Substitutions in a nanobody directed at a Bacteroidota ferredoxin domain protein

The target is a (2Fe-2S) ferredoxin domain-containing protein from Bacteroidota, possibly a single domain of it: MNIKVCVGSSCHLKGSYDVIEVFKEILKKYDVEDLVDLQASFCLGFCSQGVTVKADDLDEPTVKQIGKDELFIHNVNKDNAEELFAKEIYPLLNLK

The starting binder is a nanobody, numbered sequentially along its chain: QVQLQESGGGLVQPGGSLRLSCAASGSISIIIFMGWYRQTPGNQRELVATIFRRGTTKYADSLKGRFTISRENAENTVYLQMNSLKPEDTAIYYCKYRAVPYTSGLGDYWGQGTQVTVSS

Backbone model:
């Protein structure tokens, strides 16, 4: 799975690098660092909606379950990142 | 509401064994990890062991392999097997879940604690 955090100039002003650092800590805390490739990405096309995060490179069971091969999450910040990860991204890893 | 209930505590002689268990009541949507902490009077709770959803376990270094954490996936139950108990293991033992219940947000959920007393 890839997690891409928008680091374009609008998202940079809204704290995209803080979001990246918080995600690094979350991946370690949840013991899933080896399952997720955390990346910075320029211009995800949603810069007016706060810091945008995209999850992609989903496995086939996950794509069938949600009916799409990528997930966008908007308005991410250092304070809500863990809850958004736990509710929206973590279930897509299909851990038992 | 999610409620955690520990069981299996009690009085045991040095060198003895106890098995603690912790079960959740209520509906939990996502469990991230489960664990055990212990606390003596006048001190902060200290981590004993953690088990992650993937089955990875981590232990406090001071335990020297005497304790084993395990879980029952289908029942959201976590266990702590404690062997070769020493008087310094005397404490209140708490279970903790990092979880998302259906009715509330992501958080840490604690049991009420179970007393373990190791004395001759």
């Amino acid at each position: 799975m890839n997690i891409k955090v928008c680091v374009g100039s609008s998202c940079h002003l809204k704290g995209s690098y803080d979001v990246i650092e918080v995600f690094k800590e979350i991946l370690k805390k949840y013991d899933v660092e080896d399952l997720v490739d955390l990346q910075a990405s320029f211009c995800l096309g949603f810069c007016s909606q706060g810091v945008t995060v995209k999850a992609d490179d989903l496995d086939e069971p996950t794509v069938k379950q949600i009916g799409k091969d990528e997930l966008f999450i908007h308005n991410v910040n250092k304070d809500n990142a863990e809850e958004l990860f736990a509710k929206e991204i973590y279930p897509l890893l299909n851990l038992k | 509401q999610v409620q955690l209930q520990e069981s299996g505590g009690g009085l045991v002689q040095p060198g003895g064994s106890l098995r603690l268990s912790c079960a959740a009541s209520g509906s939990i949507s996502i469990i991230i990890f489960m664990g055990w902490y212990r606390q003596t009077p006048g001190n902060q709770r200290e981590l004993v062991a953690t088990i992650f959803r993937r089955g990875t376990t981590k232990y406090a270094d001071s335990l020297k392999g005497r304790f084993t954490i395990s879980r029952e996936n289908a029942e959201n139950t976590v266990y702590l097997q404690m062997n070769s108990l020493k008087p310094e293991d005397t404490a209140i033992y708490y279970c903790k879940y990092r979880a998302v219940p259906y009715t509330s947000g992501l958080g840490d959920y604690w049991g009420q604690g179970t007393q373990v007393t190791v004395s001759s």

None of these binders has been made or assayed; all structures and effects on binding are predictions.

As for I30K, F52D, R54L and L106G, introduced together, the binder ends up with far worse predicted binding. No reliable pose emerges. In the starting design, binder I30 in CDR1 rests on target Y90 and P91, F52 in CDR2 on target Y30 and D31, and L106 in CDR3 on target E82, E83 and A86. Binder R54 forms a salt bridge with target D34 and a hydrogen bond to the D31 backbone. Losing these polar bonds and much nonpolar surface probably explains the result, though no single substitution can be blamed.

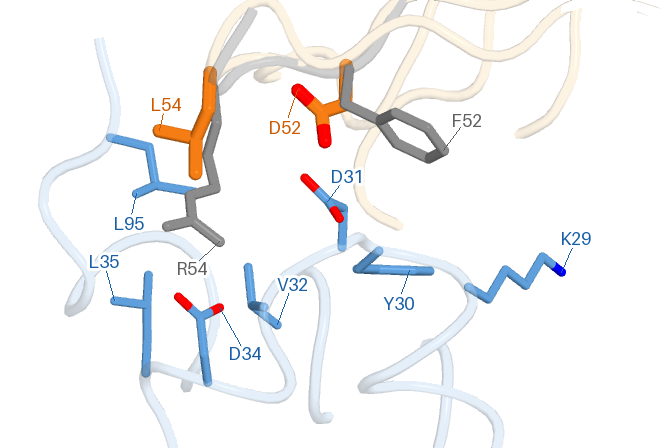
R54L and F52D, overlaid on the earlier pose near target Y30, D31 and D34, with old side chains gray, new ones orange and target residues blue. The close-ups each come from a single predicted structure, whose polar contacts are dashed; the text follows the consensus of the predictions, so the two can differ.

The next variant combines S29Y, I31W and R53K, and predicted binding improves. Binder S29 has no stable contact, whereas Y29 lies against target K87 and P91 and hydrogen-bonds to the K87 backbone. Binder W31, like the isoleucine before it, only grazes target Y90, and K53 keeps target Y90 and L95 but loses K96. The backbone of binder L106 also gains a hydrogen bond to target E83. The tyrosine is a plausible source of the gain but is not tested alone. This variant becomes the current lead.

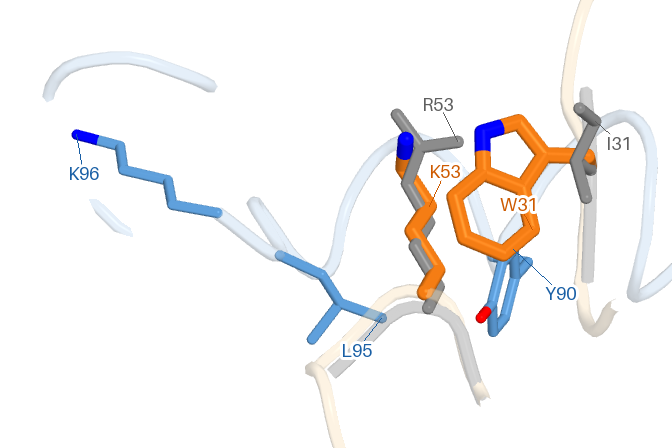
R53K and I31W beside target Y90, L95 and K96.

The predicted outcome of I30K, I32L, T56L and T103I is a large loss of binding, with no dependable pose. In the current lead, binder I30 and I32 both pack against target Y90, T56 hydrogen-bonds to target D31, and T103 has no lasting contact. A charge on the nonpolar patch and a leucine unable to bond with the aspartate are both possible causes.

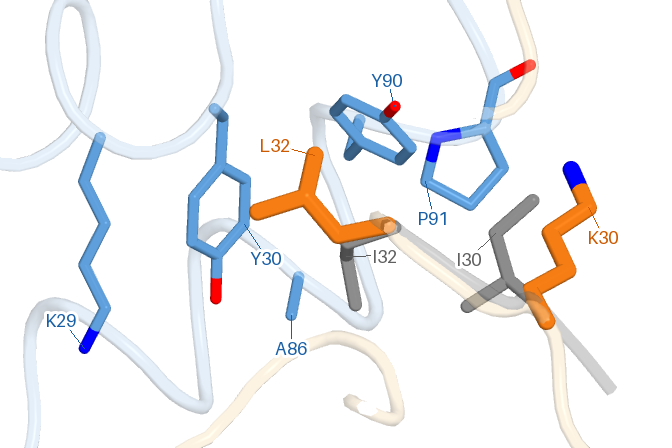
I32L and I30K overlaid on the earlier pose near target Y30, Y90 and P91.

As for R98Y in CDR3, the binder is predicted to bind better. The arginine forms a salt bridge with target E82 but also sits close to the positive charge of target K29. The tyrosine hydrogen-bonds to both and packs against target K29 and Y30. A neutral ring whose hydroxyl can donate and accept hydrogen bonds appears to suit this pair of opposite charges. Although the backbone bond from binder L106 to target E83 disappears, the variant becomes the current lead.

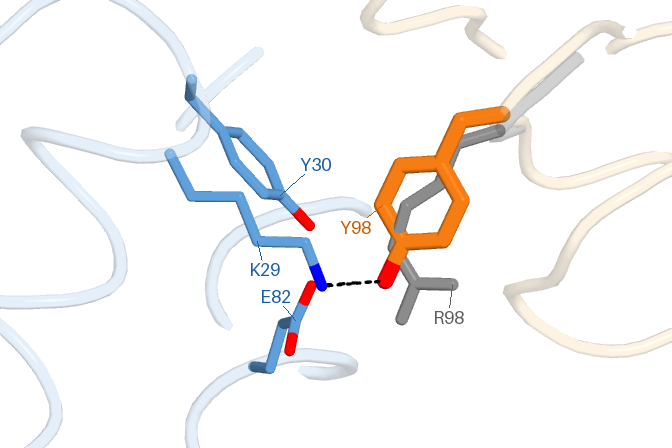
R98Y with target K29, Y30 and E82.

With Y98H, V100D and L106I, predicted binding worsens sharply, and the binder cannot be placed with confidence. Histidine may be too short to reproduce the bonds of binder Y98. Aspartate puts a charge where binder V100 packs against target K87, and isoleucine reshapes the contact with target E82, E83 and A86. Their separate effects are unresolved here.

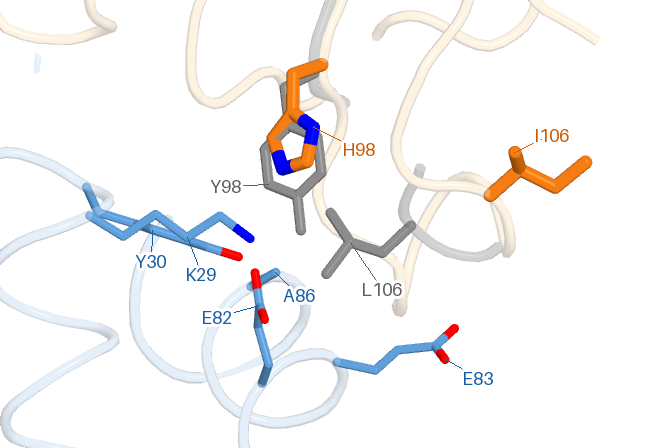
Y98H and L106I overlaid on the earlier pose near target K29, E82, E83 and A86.

The outcome of I30S, F52Y, Y98F and G105I is a loss in computed binding. Binder S30 gives up target P91 and only brushes Y90. Binder F98 still packs against target K29 and Y30 but lacks the hydroxyl that bonds to K29 and E82. Contacts at binder positions 52 and 105 are essentially unchanged, which points to positions 30 and 98 without separating them.

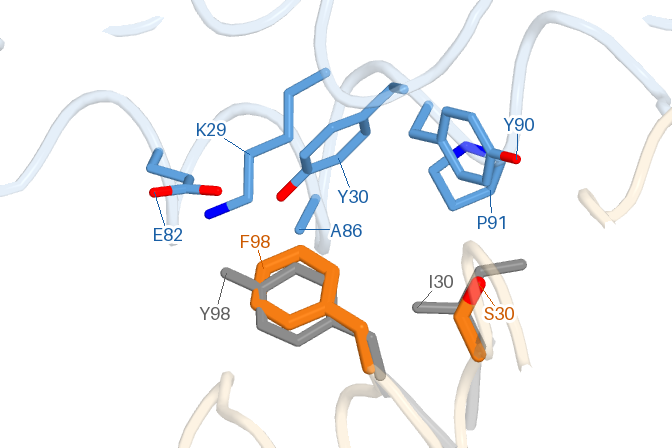
Y98F and I30S with target K29, E82, Y90 and P91.

As for Y29R, I32V and G105E, the binder ends up binding far worse in the model, and its pose is uncertain. Arginine replaces the ring lying on target K87 and P91 with a charge that could repel the lysine. Valine offers less surface to target Y30 and Y90, and glutamate adds an acid near target E83. Any of these could contribute.

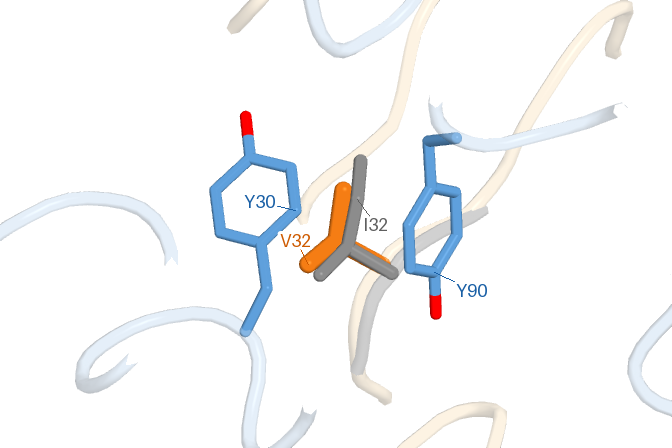
I32V overlaid on the earlier pose beside target Y30 and Y90.

When I30L, F33A, K53R and G105E are combined, predicted binding falls steeply. Binder L30 keeps target Y90 but loses P91, and the neighboring binder Y29 loses both its packing and its hydrogen bond with target K87. Binder A33 no longer reaches target K29, E105 has no persistent contact, and R53 touches the same residues as the lysine. The losses cluster in CDR1, suggesting that this loop fits less well.

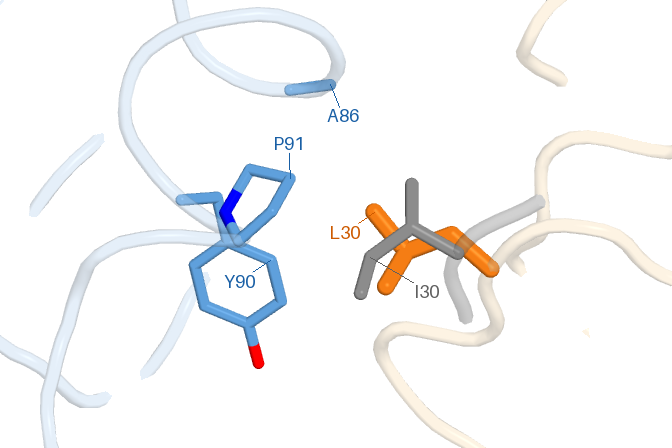
I30L with target A86, Y90 and P91.

The predicted outcome of Y98A is a large loss of binding. Alanine makes no stable contact, so the hydrogen bonds to target K29 and E82 and the packing on K29 and Y30 all disappear. As the only substitution, it shows how heavily the modelled interface depends on this tyrosine.

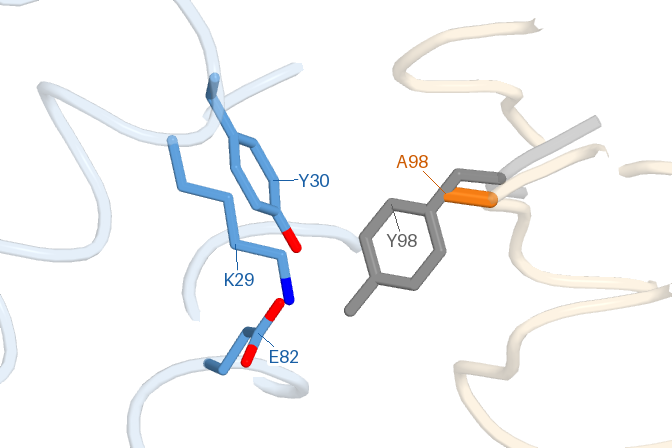
Y98A with target K29, Y30 and E82.

As for K53I, R54L and L106G, the binder is expected to bind far worse. It adopts a different pose, with binder I53 against target Y30, L54 against target E25, I26, K29 and E82, and both backbones hydrogen-bonded to E82. The salt bridge to target D34 is gone, and binder G106 has no lasting contact. The new contacts apparently cannot replace those that hold the earlier pose.

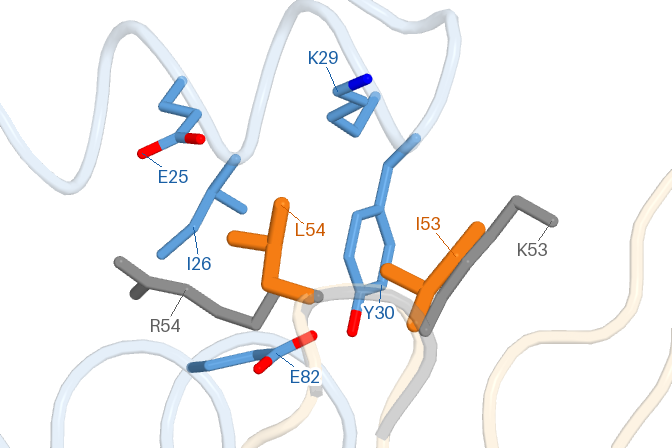
R54L and K53I near target E25, I26, K29, Y30 and E82, with the old binder overlaid on the new pose.

With F33W alone, predicted binding worsens. Binder F33 packs against target K29, whereas the larger tryptophan makes only marginal contact with it. The bulkier ring may fit poorly here, but the contacts offer little further explanation.

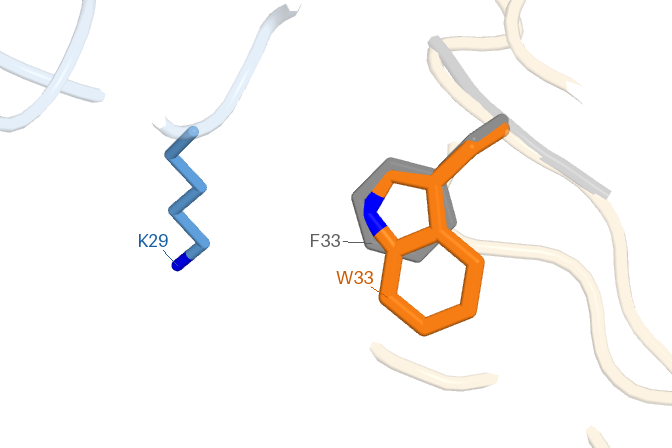
F33W beside target K29.

The outcome of V100L is essentially no change in predicted binding. The longer side chain retains target K87 and reaches E83, while binder L106 loses its packing on E83. One contact seems to be traded for another, and the current lead keeps its valine.

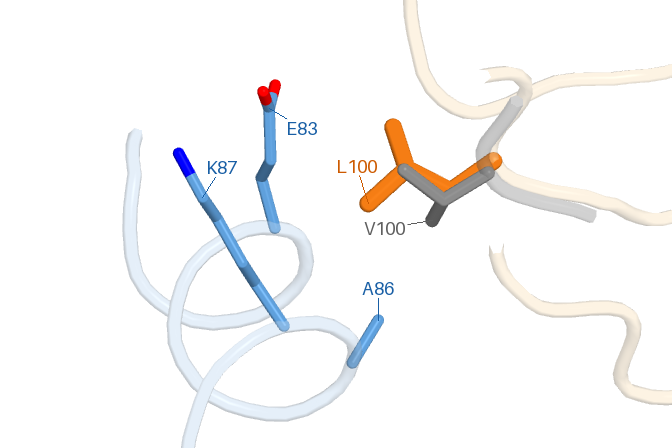
V100L with target E83, A86 and K87.

As for F33Q, F52H, K53H and R54M, the binder ends up with far weaker computed binding and no credible pose. Methionine cannot reproduce the bonds from binder R54 to target D31 and D34. The other substitutions alter side chains that pack against target K29, Y30, Y90 and L95. Every variant that removes R54 fares poorly, although always with other changes present.

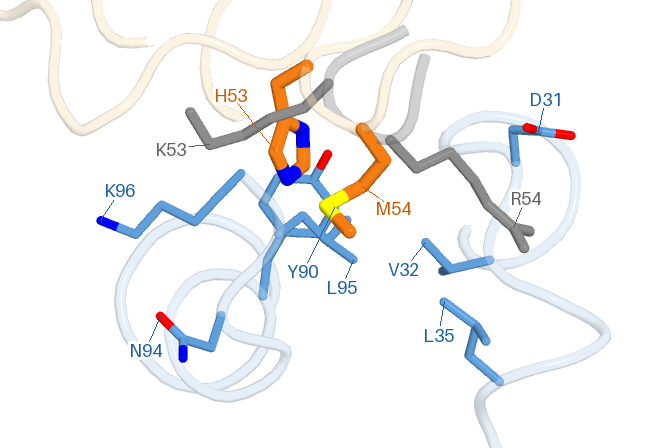
R54M and K53H overlaid on the earlier pose near target D31, L35, Y90 and L95.

With V100D alone, predicted binding drops sharply, and no reliable pose is found. Aspartate might seem a natural partner for target K87, but valine and leucine both fit here through packing. The site probably needs nonpolar surface, and nearby target E83 may repel an acid. This substitution could by itself account for the earlier loss with Y98H and L106I.

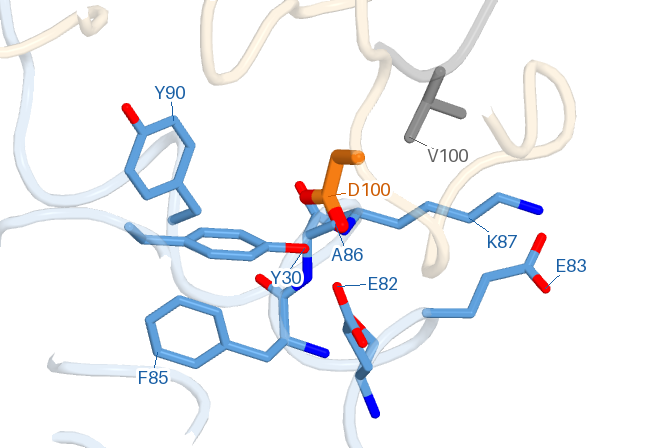
V100D overlaid on the earlier pose near target E83, A86 and K87.

The predicted outcome of Y98E is a large loss of binding. The glutamate forms a salt bridge with target K29 but lies close to the like charge of target E82, and the ring's packing is lost. This mirrors the starting arginine: either charge attracts one of these target residues and presumably repels the other.

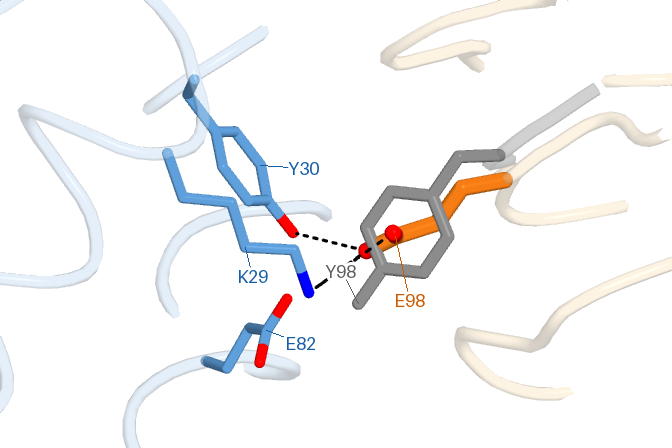
Y98E with target K29, Y30 and E82.

As for F33E, F52K, V100L and P101G, the binder ends up with better predicted binding. Binder K52 exchanges packing on target Y30 and D31 for a hydrogen bond to the backbone of target K29, and L100 packs against target E83, A86 and K87. Neither E33 nor G101 makes a stable contact. Binder R54 and T56 stop packing on target D31, and Y98 on target Y30, but their hydrogen bonds remain. Since V100L alone is neutral, the gain presumably involves the other substitutions, though the contacts do not establish which. This variant becomes the current lead.

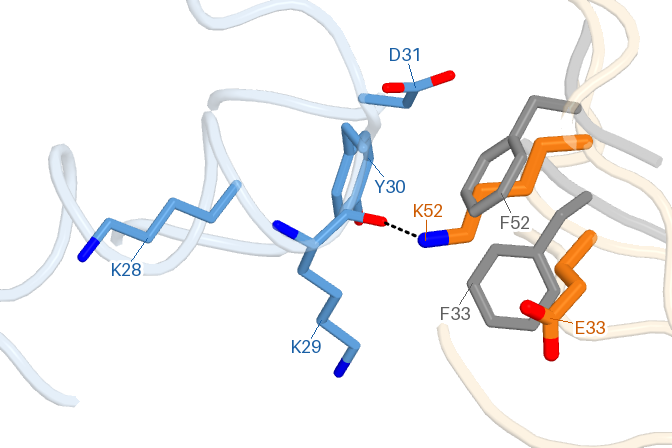
F52K and F33E with target K28, K29, Y30 and D31.

That lead is the best design overall, carrying S29Y, I31W, F33E, F52K, R53K, R98Y, V100L and P101G. It has a confidently modelled interface and is predicted to bind far better than the start: QVQLQESGGGLVQPGGSLRLSCAASGSIYIWIEMGWYRQTPGNQRELVATIKKRGTTKYADSLKGRFTISRENAENTVYLQMNSLKPEDTAIYYCKYYALGYTSGLGDYWGQGTQVTVSS

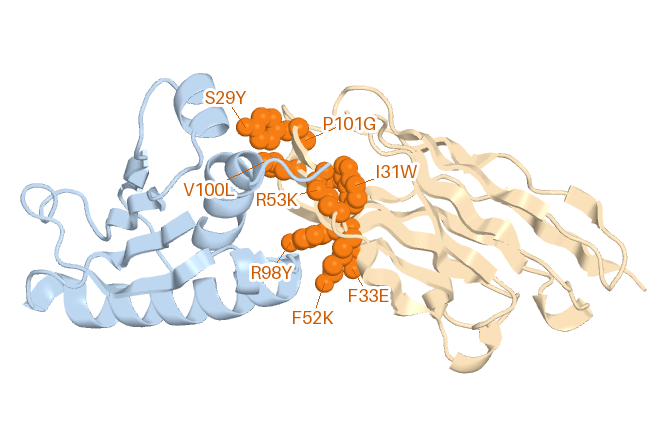
The whole final complex, with the target pale blue, the binder pale orange and side chains that differ from the start as orange spheres.

For this largely helical site, the predictions favor nonpolar packing supported by well-placed polar groups. The clearest preferences are tyrosine at binder position 98, bridging target K29 and E82, and valine or leucine at position 100, against target K87. Evidence from combined substitutions also favors tyrosine at binder position 29 and isoleucines at 30 and 32, covering target Y30, K87, Y90 and P91, and leucine at 106, against target E82, E83 and A86. In CDR2 it favors arginine at 54 for target D31 and D34, threonine at 56 for D31, and lysines at 52 for the K29 backbone and at 53 for Y90 and L95. Framework R71 of the binder bonds to the backbone of target K96 but is never varied.

The predictions disfavor a charged or very small side chain at binder position 98, aspartate at 100 and tryptophan at 33, and less directly the replacement of I30, R54 or L106. An opposite charge on the target is not reason enough to add one to the binder, because the acids and bases at this site lie close together.